# Shaping a nanobody against a DUF3969 family protein

The target was a DUF3969 family protein from [Ruminococcus] lactaris, possibly a single domain of it. The binding site was mostly helical, with many acidic side chains alongside hydrophobic ones. The binder was a 118-residue nanobody.

Target sequence: MKTSNKKVNEKIILLSIIGSLDAIKEEAVSIDEIEKFLFSPHIYHKLKQKGYSGDILQIIEEGCELEDIFSLLPDKFDGVIDNMRRKSLLLLKNYEEYNHFFWLDE

Starting nanobody: QVQLVETGGGLVQAGGSLRLSCATSGFSLRRGGQGWYRQAPGKERELVASISWIGDPEYADSVKGRFTISRDNAKNTISLEMNSLKPDDTAVYYCNIELRVLPGEENWGQGTQVTVSS

Predicted starting complex, target first:
Amino acid sequence: MKTSNKKVNEKIILLSIIGSLDAIKEEAVSIDEIEKFLFSPHIYHKLKQKGYSGDILQIIEEGCELEDIFSLLPDKFDGVIDNMRRKSLLLLKNYEEYNHFFWLDE
Amino acid sequence: QVQLVETGGGLVQAGGSLRLSCATSGFSLRRGGQGWYRQAPGKERELVASISWIGDPEYADSVKGRFTISRDNAKNTISLEMNSLKPDDTAVYYCNIELRVLPGEENWGQGTQVTVSS
Repeated sequence: MKTSNKKVNEKIILLSIIGSLDAIKEEAVSIDEIEKFLFSPHIYHKLKQKGYSGDILQIIEEGCELEDIFSLLPDKFDGVIDNMRRKSLLLLKNYEEYNHFFWLDE
Repeated sequence: QVQLVETGGGLVQAGGSLRLSCATSGFSLRRGGQGWYRQAPGKERELVASISWIGDPEYADSVKGRFTISRDNAKNTISLEMNSLKPDDTAVYYCNIELRVLPGEENWGQGTQVTVSS
């Protein structure tokens, strides 16, 4: 996250969560790969220290458990993915239209 | 199927110590939280201690400073170190998996009896 606008960063994080969940469900990426850059304790703690939304932090926390669900409760895995995706989409609707390109411009 | 096996209970004199262990059969928890609960005769099951990868361990007020929960990821176990035991600590102790993404999923084993004689 290279922008100082926390709300813009939160919107980008939500889009990344939704894309990652879809990619996991369609087996386009592994859970292990997504745990390296998004669903990890390191990401959670960094975002918490920076004062990011508690709702986003909760979804990151849930994401850290996806491999456990896949291993322990595979019959519930798709439902967990769908619920996390739906929560992320509902949160996303509360964010203002993105009209900057500076995360790539710099 | 998730199976939890509690061990380490027994009879101990007041002031003594016990170490309980909880192992998960046939799988390894990577990020899921775990907790210890207890149920004394005629009482409801209560949380004693919990641990997760996100924050510090949490304890019931009645056991703070006397009990320590720890996780050993290499052995796929959690432990409850119980010191300065009191007769009021007498109960069946259970471990459980604490999943934020699926709260309320119940996976209780048979538990392990702890009896503290005065």

Residues were numbered sequentially along each chain, without an antibody numbering scheme. All structures and changes in binding were computed, and none was checked by measurement.

At the start, the nanobody's CDR1 loop lay near target D32, E35 and D68, CDR2 met P41, Y44 and E61, and CDR3 ran from E61 and E65 toward I69, L73 and V80. Every substitution was made in the nanobody, on the best design so far, called the reference.

## Across the binding loops

The predicted affinity conferred by R31G, L99F and R100L exceeded that of the starting nanobody, and this design became the reference. In CDR1, G31 gave up contact with target P41 and C64 but kept the backbone hydrogen bond to D68. In CDR3, F99 still touched target E65 and I69 and also reached D68 and L73. L100 traded the salt bridge with target E61 for contact along E61, E62 and E65. Broader nonpolar coverage may have helped, although no substitution could be credited separately.

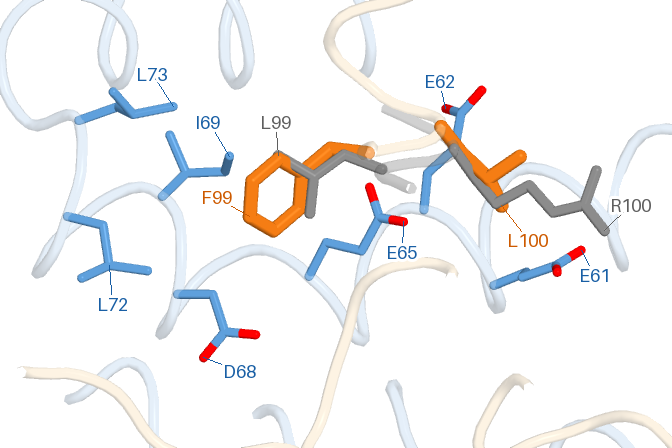
R100L and L99F near target E61, E62, E65, D68, I69, L72 and L73, with old side chains gray, new ones orange and target residues blue. Throughout, dashed lines are the polar contacts of just the one model drawn; the text goes by what most predictions agree on, which may be fewer bonds.

Owing to R30K, I54R and V101M together, the modelled complex weakened. In the reference, R30 formed salt bridges with target D32 and E35, CDR2's I54 lay against P41, Y44 and H45, and CDR3's V101 met I69 and V80. The variant could not be placed reliably, so its contacts offered no explanation.

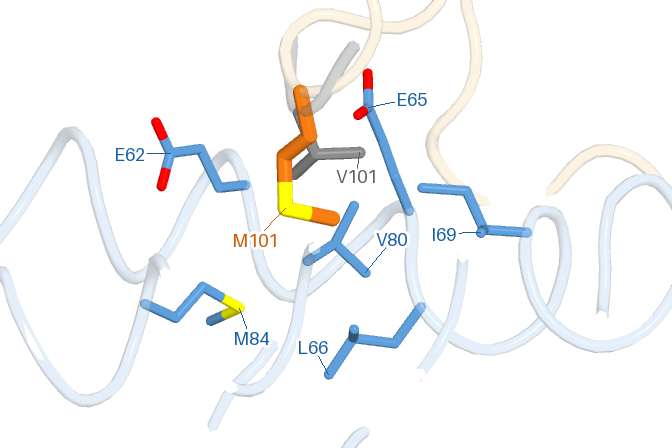
V101M near target E62, E65, L66, I69, V80 and M84.

The I54V variant looked like neither a better nor a worse binder in the prediction, and the reference stayed. The shorter valine still touched target P41 and Y44, kept its backbone hydrogen bond to H45 and met E61. Isoleucine's extra carbon seemed dispensable.

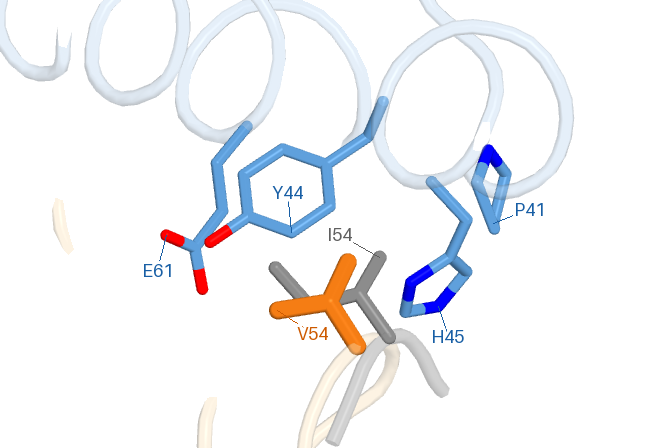
I54V near target P41, Y44, H45 and E61.

With S28T, R30W and L100I in place, predicted binding was weaker than for the reference. S28 had hydrogen-bonded to target E67 and D68, and L100 had rested along E61, E62 and E65. Tryptophan could not supply R30's salt bridges, a plausible cost, but without a dependable model of the complex the cause remained open.

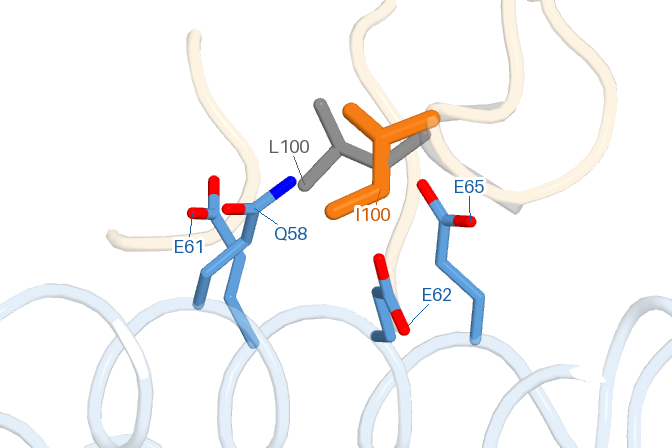
L100I near target Q58, E61, E62 and E65.

What E105W did to predicted binding was strengthen it, and it was carried forward. At this CDR3 position, a salt bridge with target K76 gave way to an indole ring against L73, while nanobody R30 and G32 regained backbone hydrogen bonds to target D68. Exposed salt bridges compete with water, so covering a leucine may have been worth more than the charge pair.

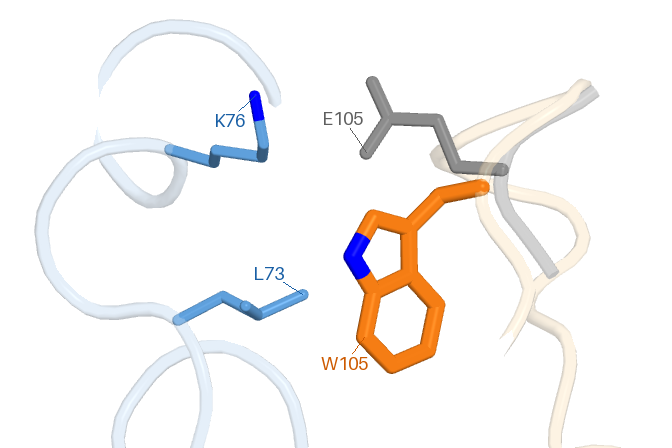
E105W near target L73 and K76.

The computed affinity conferred by R30K alone about equalled that of the reference, which was retained. Lysine kept the salt bridge to target E35 and the backbone hydrogen bond to D68, but lost D32 and E67. Either positive side chain apparently suited this acidic patch, suggesting that I54R or V101M lay behind the earlier decline involving R30K.

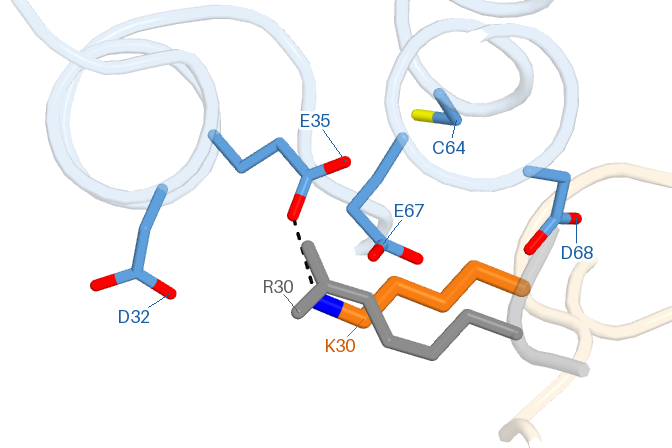
R30K near target D32, E35, C64, E67 and D68.

## CDR3 and the surface around target I69

Owing to G32A and V101L, the complex was predicted to strengthen, and both entered the reference. Nanobody A32 preserved glycine's backbone hydrogen bond to target D68. L101 kept valine's contacts with target E62, I69 and V80 and extended to M84. Leucine may have filled this hydrophobic patch better, though alanine could also have helped by restricting CDR1's flexibility.

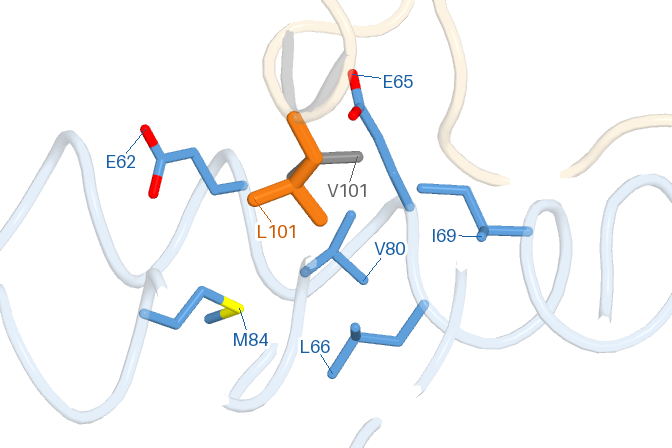
V101L near target E62, E65, L66, I69, V80 and M84.

The variant with F99N and L102V looked like a far worse binder in the prediction. F99 had covered target E65, I69 and L73, and L102 had touched I69, K76 and V80. No trustworthy arrangement emerged for the variant. Shrinking both side chains, and making one polar, probably left the hydrophobic surface poorly covered.

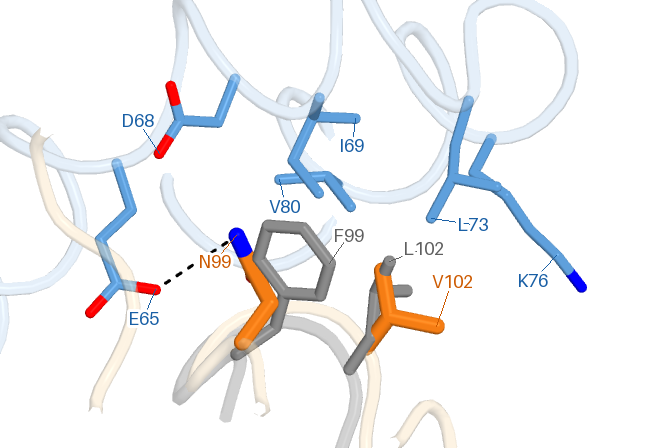
F99N and L102V near target E65, D68, I69, L73, K76 and V80.

With F99W in place, predicted binding was about the same, so F99 stayed. Tryptophan kept the contacts with target E65, I69 and L73 and added D68 and L72. There was room for a larger ring, but touching more residues brought no evident benefit.

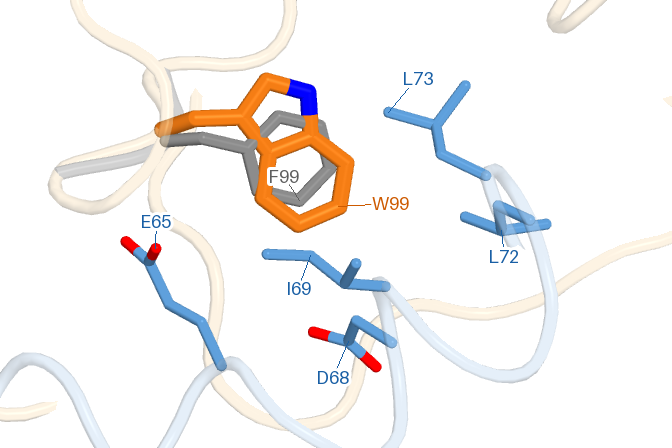
F99W near target E65, D68, I69, L72 and L73.

What R30T, L101F and L102F did to modelled binding was weaken it greatly. T30 hydrogen-bonded to target D68 but lacked the salt bridges to D32 and E35. Both phenylalanines lost target I69, with F101 reaching N83 and F102 reaching L73 instead, and the backbone hydrogen bond from position 101 to target E65 disappeared. The rings may have been too bulky to seat the loop, although the lost charge could also have mattered.

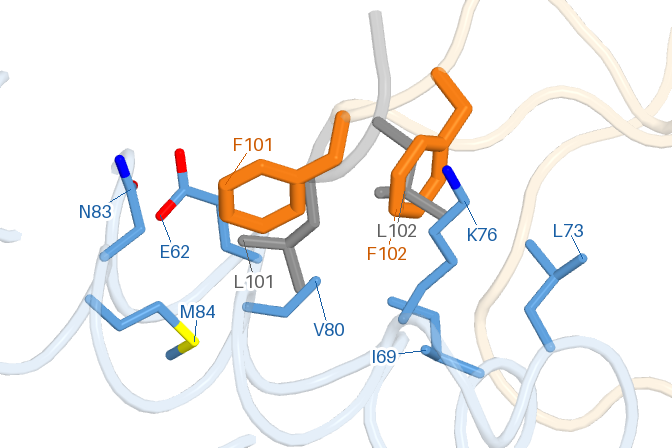
L101F and L102F near target E62, I69, L73, K76, V80, N83 and M84.

The predicted affinity conferred by F27I, R30D and F99Y trailed far behind that of the reference. In CDR1, I27 still touched target L72, but D30 made no lasting contact and may have been repelled by the acidic patch. Y99 hydrogen-bonded to target D68 and lost I69 and L73, while nanobody G31 and A32 lost their backbone hydrogen bonds to D68. The new polar bond evidently did not offset these losses.

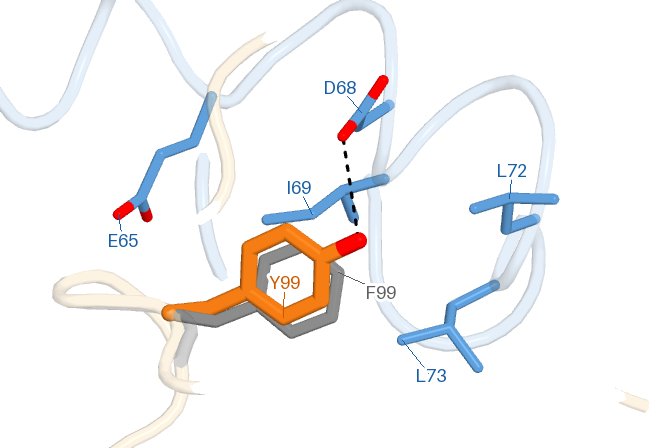
F99Y near target E65, D68, I69, L72 and L73.

## Around target E61, D68 and L72

Owing to I54V, D56R and N107F, the computed complex strengthened, giving a new reference. Neither D56 in CDR2 nor N107 in CDR3 had engaged the target consistently. Now R56 formed a salt bridge with target E61 and F107 rested against L72. Nanobody S52 also gained a hydrogen bond to E61. V54 kept target P41, Y44 and E61 but lost C64. Since I54V alone had been neutral earlier, the gain probably came from one or both of the other substitutions.

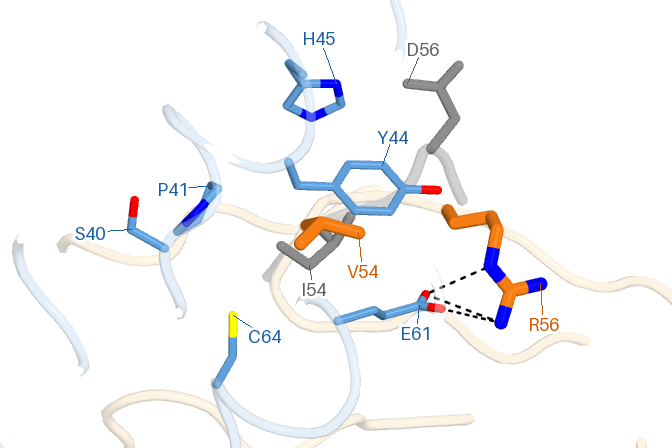
I54V and D56R near target S40, P41, Y44, H45, E61 and C64.

The variant with F27R, F99N and L101P looked like a far worse binder in the prediction, and its position on the target was uncertain. F27 had lain against target D68, S71 and L72, while F99 and L101 had flanked I69. Besides replacing both rings with polar groups, this design introduced proline, whose backbone cannot donate a hydrogen bond. That may have broken position 101's link to target E65.

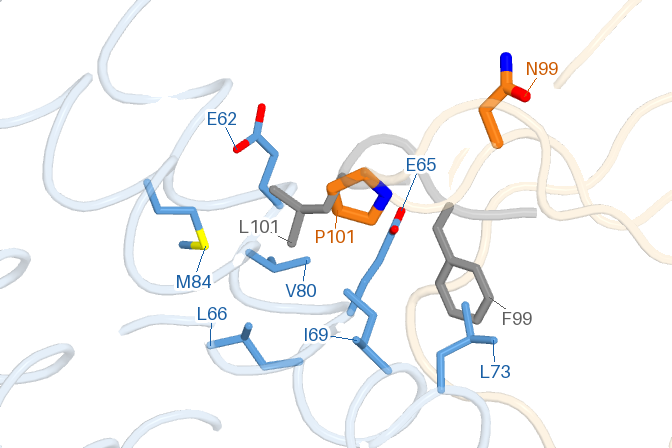
L101P and F99N near target E62, E65, L66, I69, L73, V80 and M84.

With G31F, W105Y and F107M in place, predicted binding was far weaker than for the reference. F31 added contacts with target P41, C64 and E65 and kept its backbone bond to D68. However, Y105 retained L73 without K76, which W105 had by then reached, and M107 only grazed L72. Crowding at position 31 or thinner coverage of the target leucines could have been responsible.

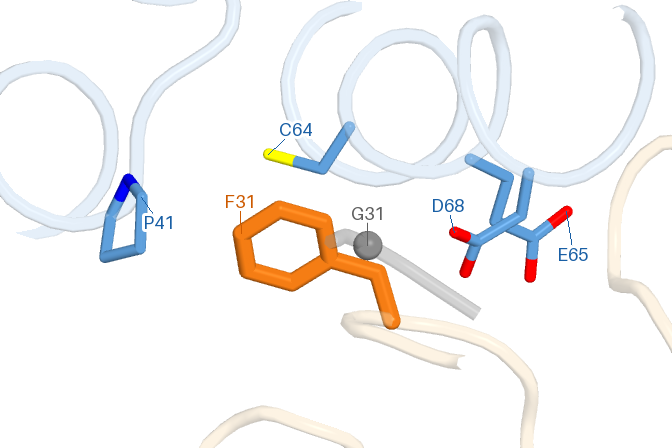
G31F near target P41, C64, E65 and D68.

What A32N and W53S did to computed binding was weaken it. Nanobody N32 hydrogen-bonded to target D68 in place of alanine's backbone bond and close contact. In CDR2, S53 bonded to the backbone of target E61 but gave up tryptophan's contacts with P41 and C64. Small polar groups were probably poor compensation for the lost nonpolar surface.

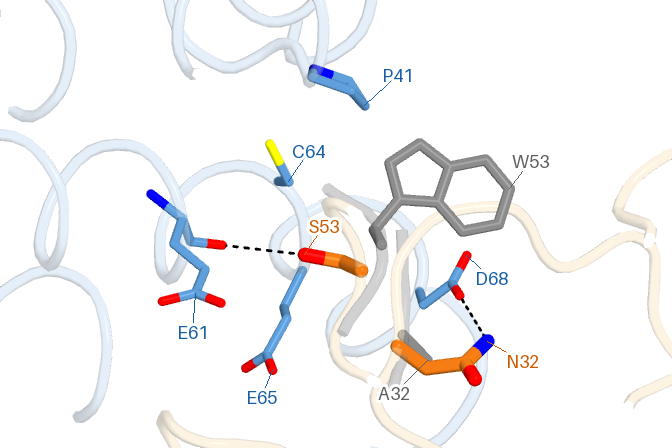
W53S and A32N near target P41, E61, C64, E65 and D68.

The predicted affinity conferred by R56S and L101M trailed that of the reference. S56 had no persistent target contact, so the salt bridge to E61 vanished, as did nanobody S52's hydrogen bond there. M101 kept all of leucine's contacts and added target L66. This pointed toward R56S as the cost, although methionine's flexibility could not be excluded.

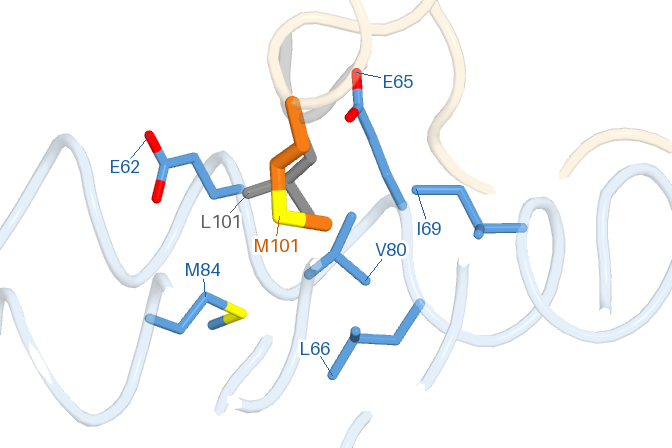
L101M near target E62, E65, L66, I69, V80 and M84.

## The interface as a whole

The best design carried R31G, G32A, I54V, D56R, L99F, R100L, V101L, E105W and N107F. It was predicted to bind far better than the starting nanobody, with a confidently modelled interface.

Final nanobody: QVQLVETGGGLVQAGGSLRLSCATSGFSLRGAGQGWYRQAPGKERELVASISWVGRPEYADSVKGRFTISRDNAKNTISLEMNSLKPDDTAVYYCNIEFLLLPGWEFWGQGTQVTVSS

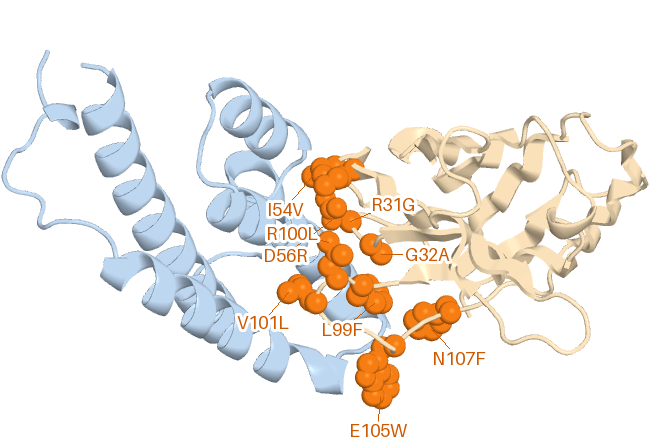
The whole final complex, with the target pale blue, the nanobody pale orange and side chains that differ from the start as orange spheres.

The predictions favored a hydrophobic CDR3 over target I69, L72, L73, V80 and M84. That meant phenylalanine or tryptophan at nanobody position 99, leucines at 100 to 102, tryptophan at 105 and phenylalanine at 107, with F27 sharing target L72. In CDR2, they favored W53 and valine or isoleucine at 54 against the surface around target P41.

Positive charge was favored beside acidic patches, with arginine or lysine at nanobody position 30 and arginine at 56 facing target E61. The leading designs also kept small residues at nanobody positions 31 and 32 and backbone hydrogen bonds to target D68 and E65.

The predictions argued against removing those positive charges, placing asparagine or tyrosine at 99, shrinking W53, or putting rings at 31, 101 and 102 or proline at 101. These warnings came from combined substitutions, so each was less certain than the predicted benefit of tryptophan at 105.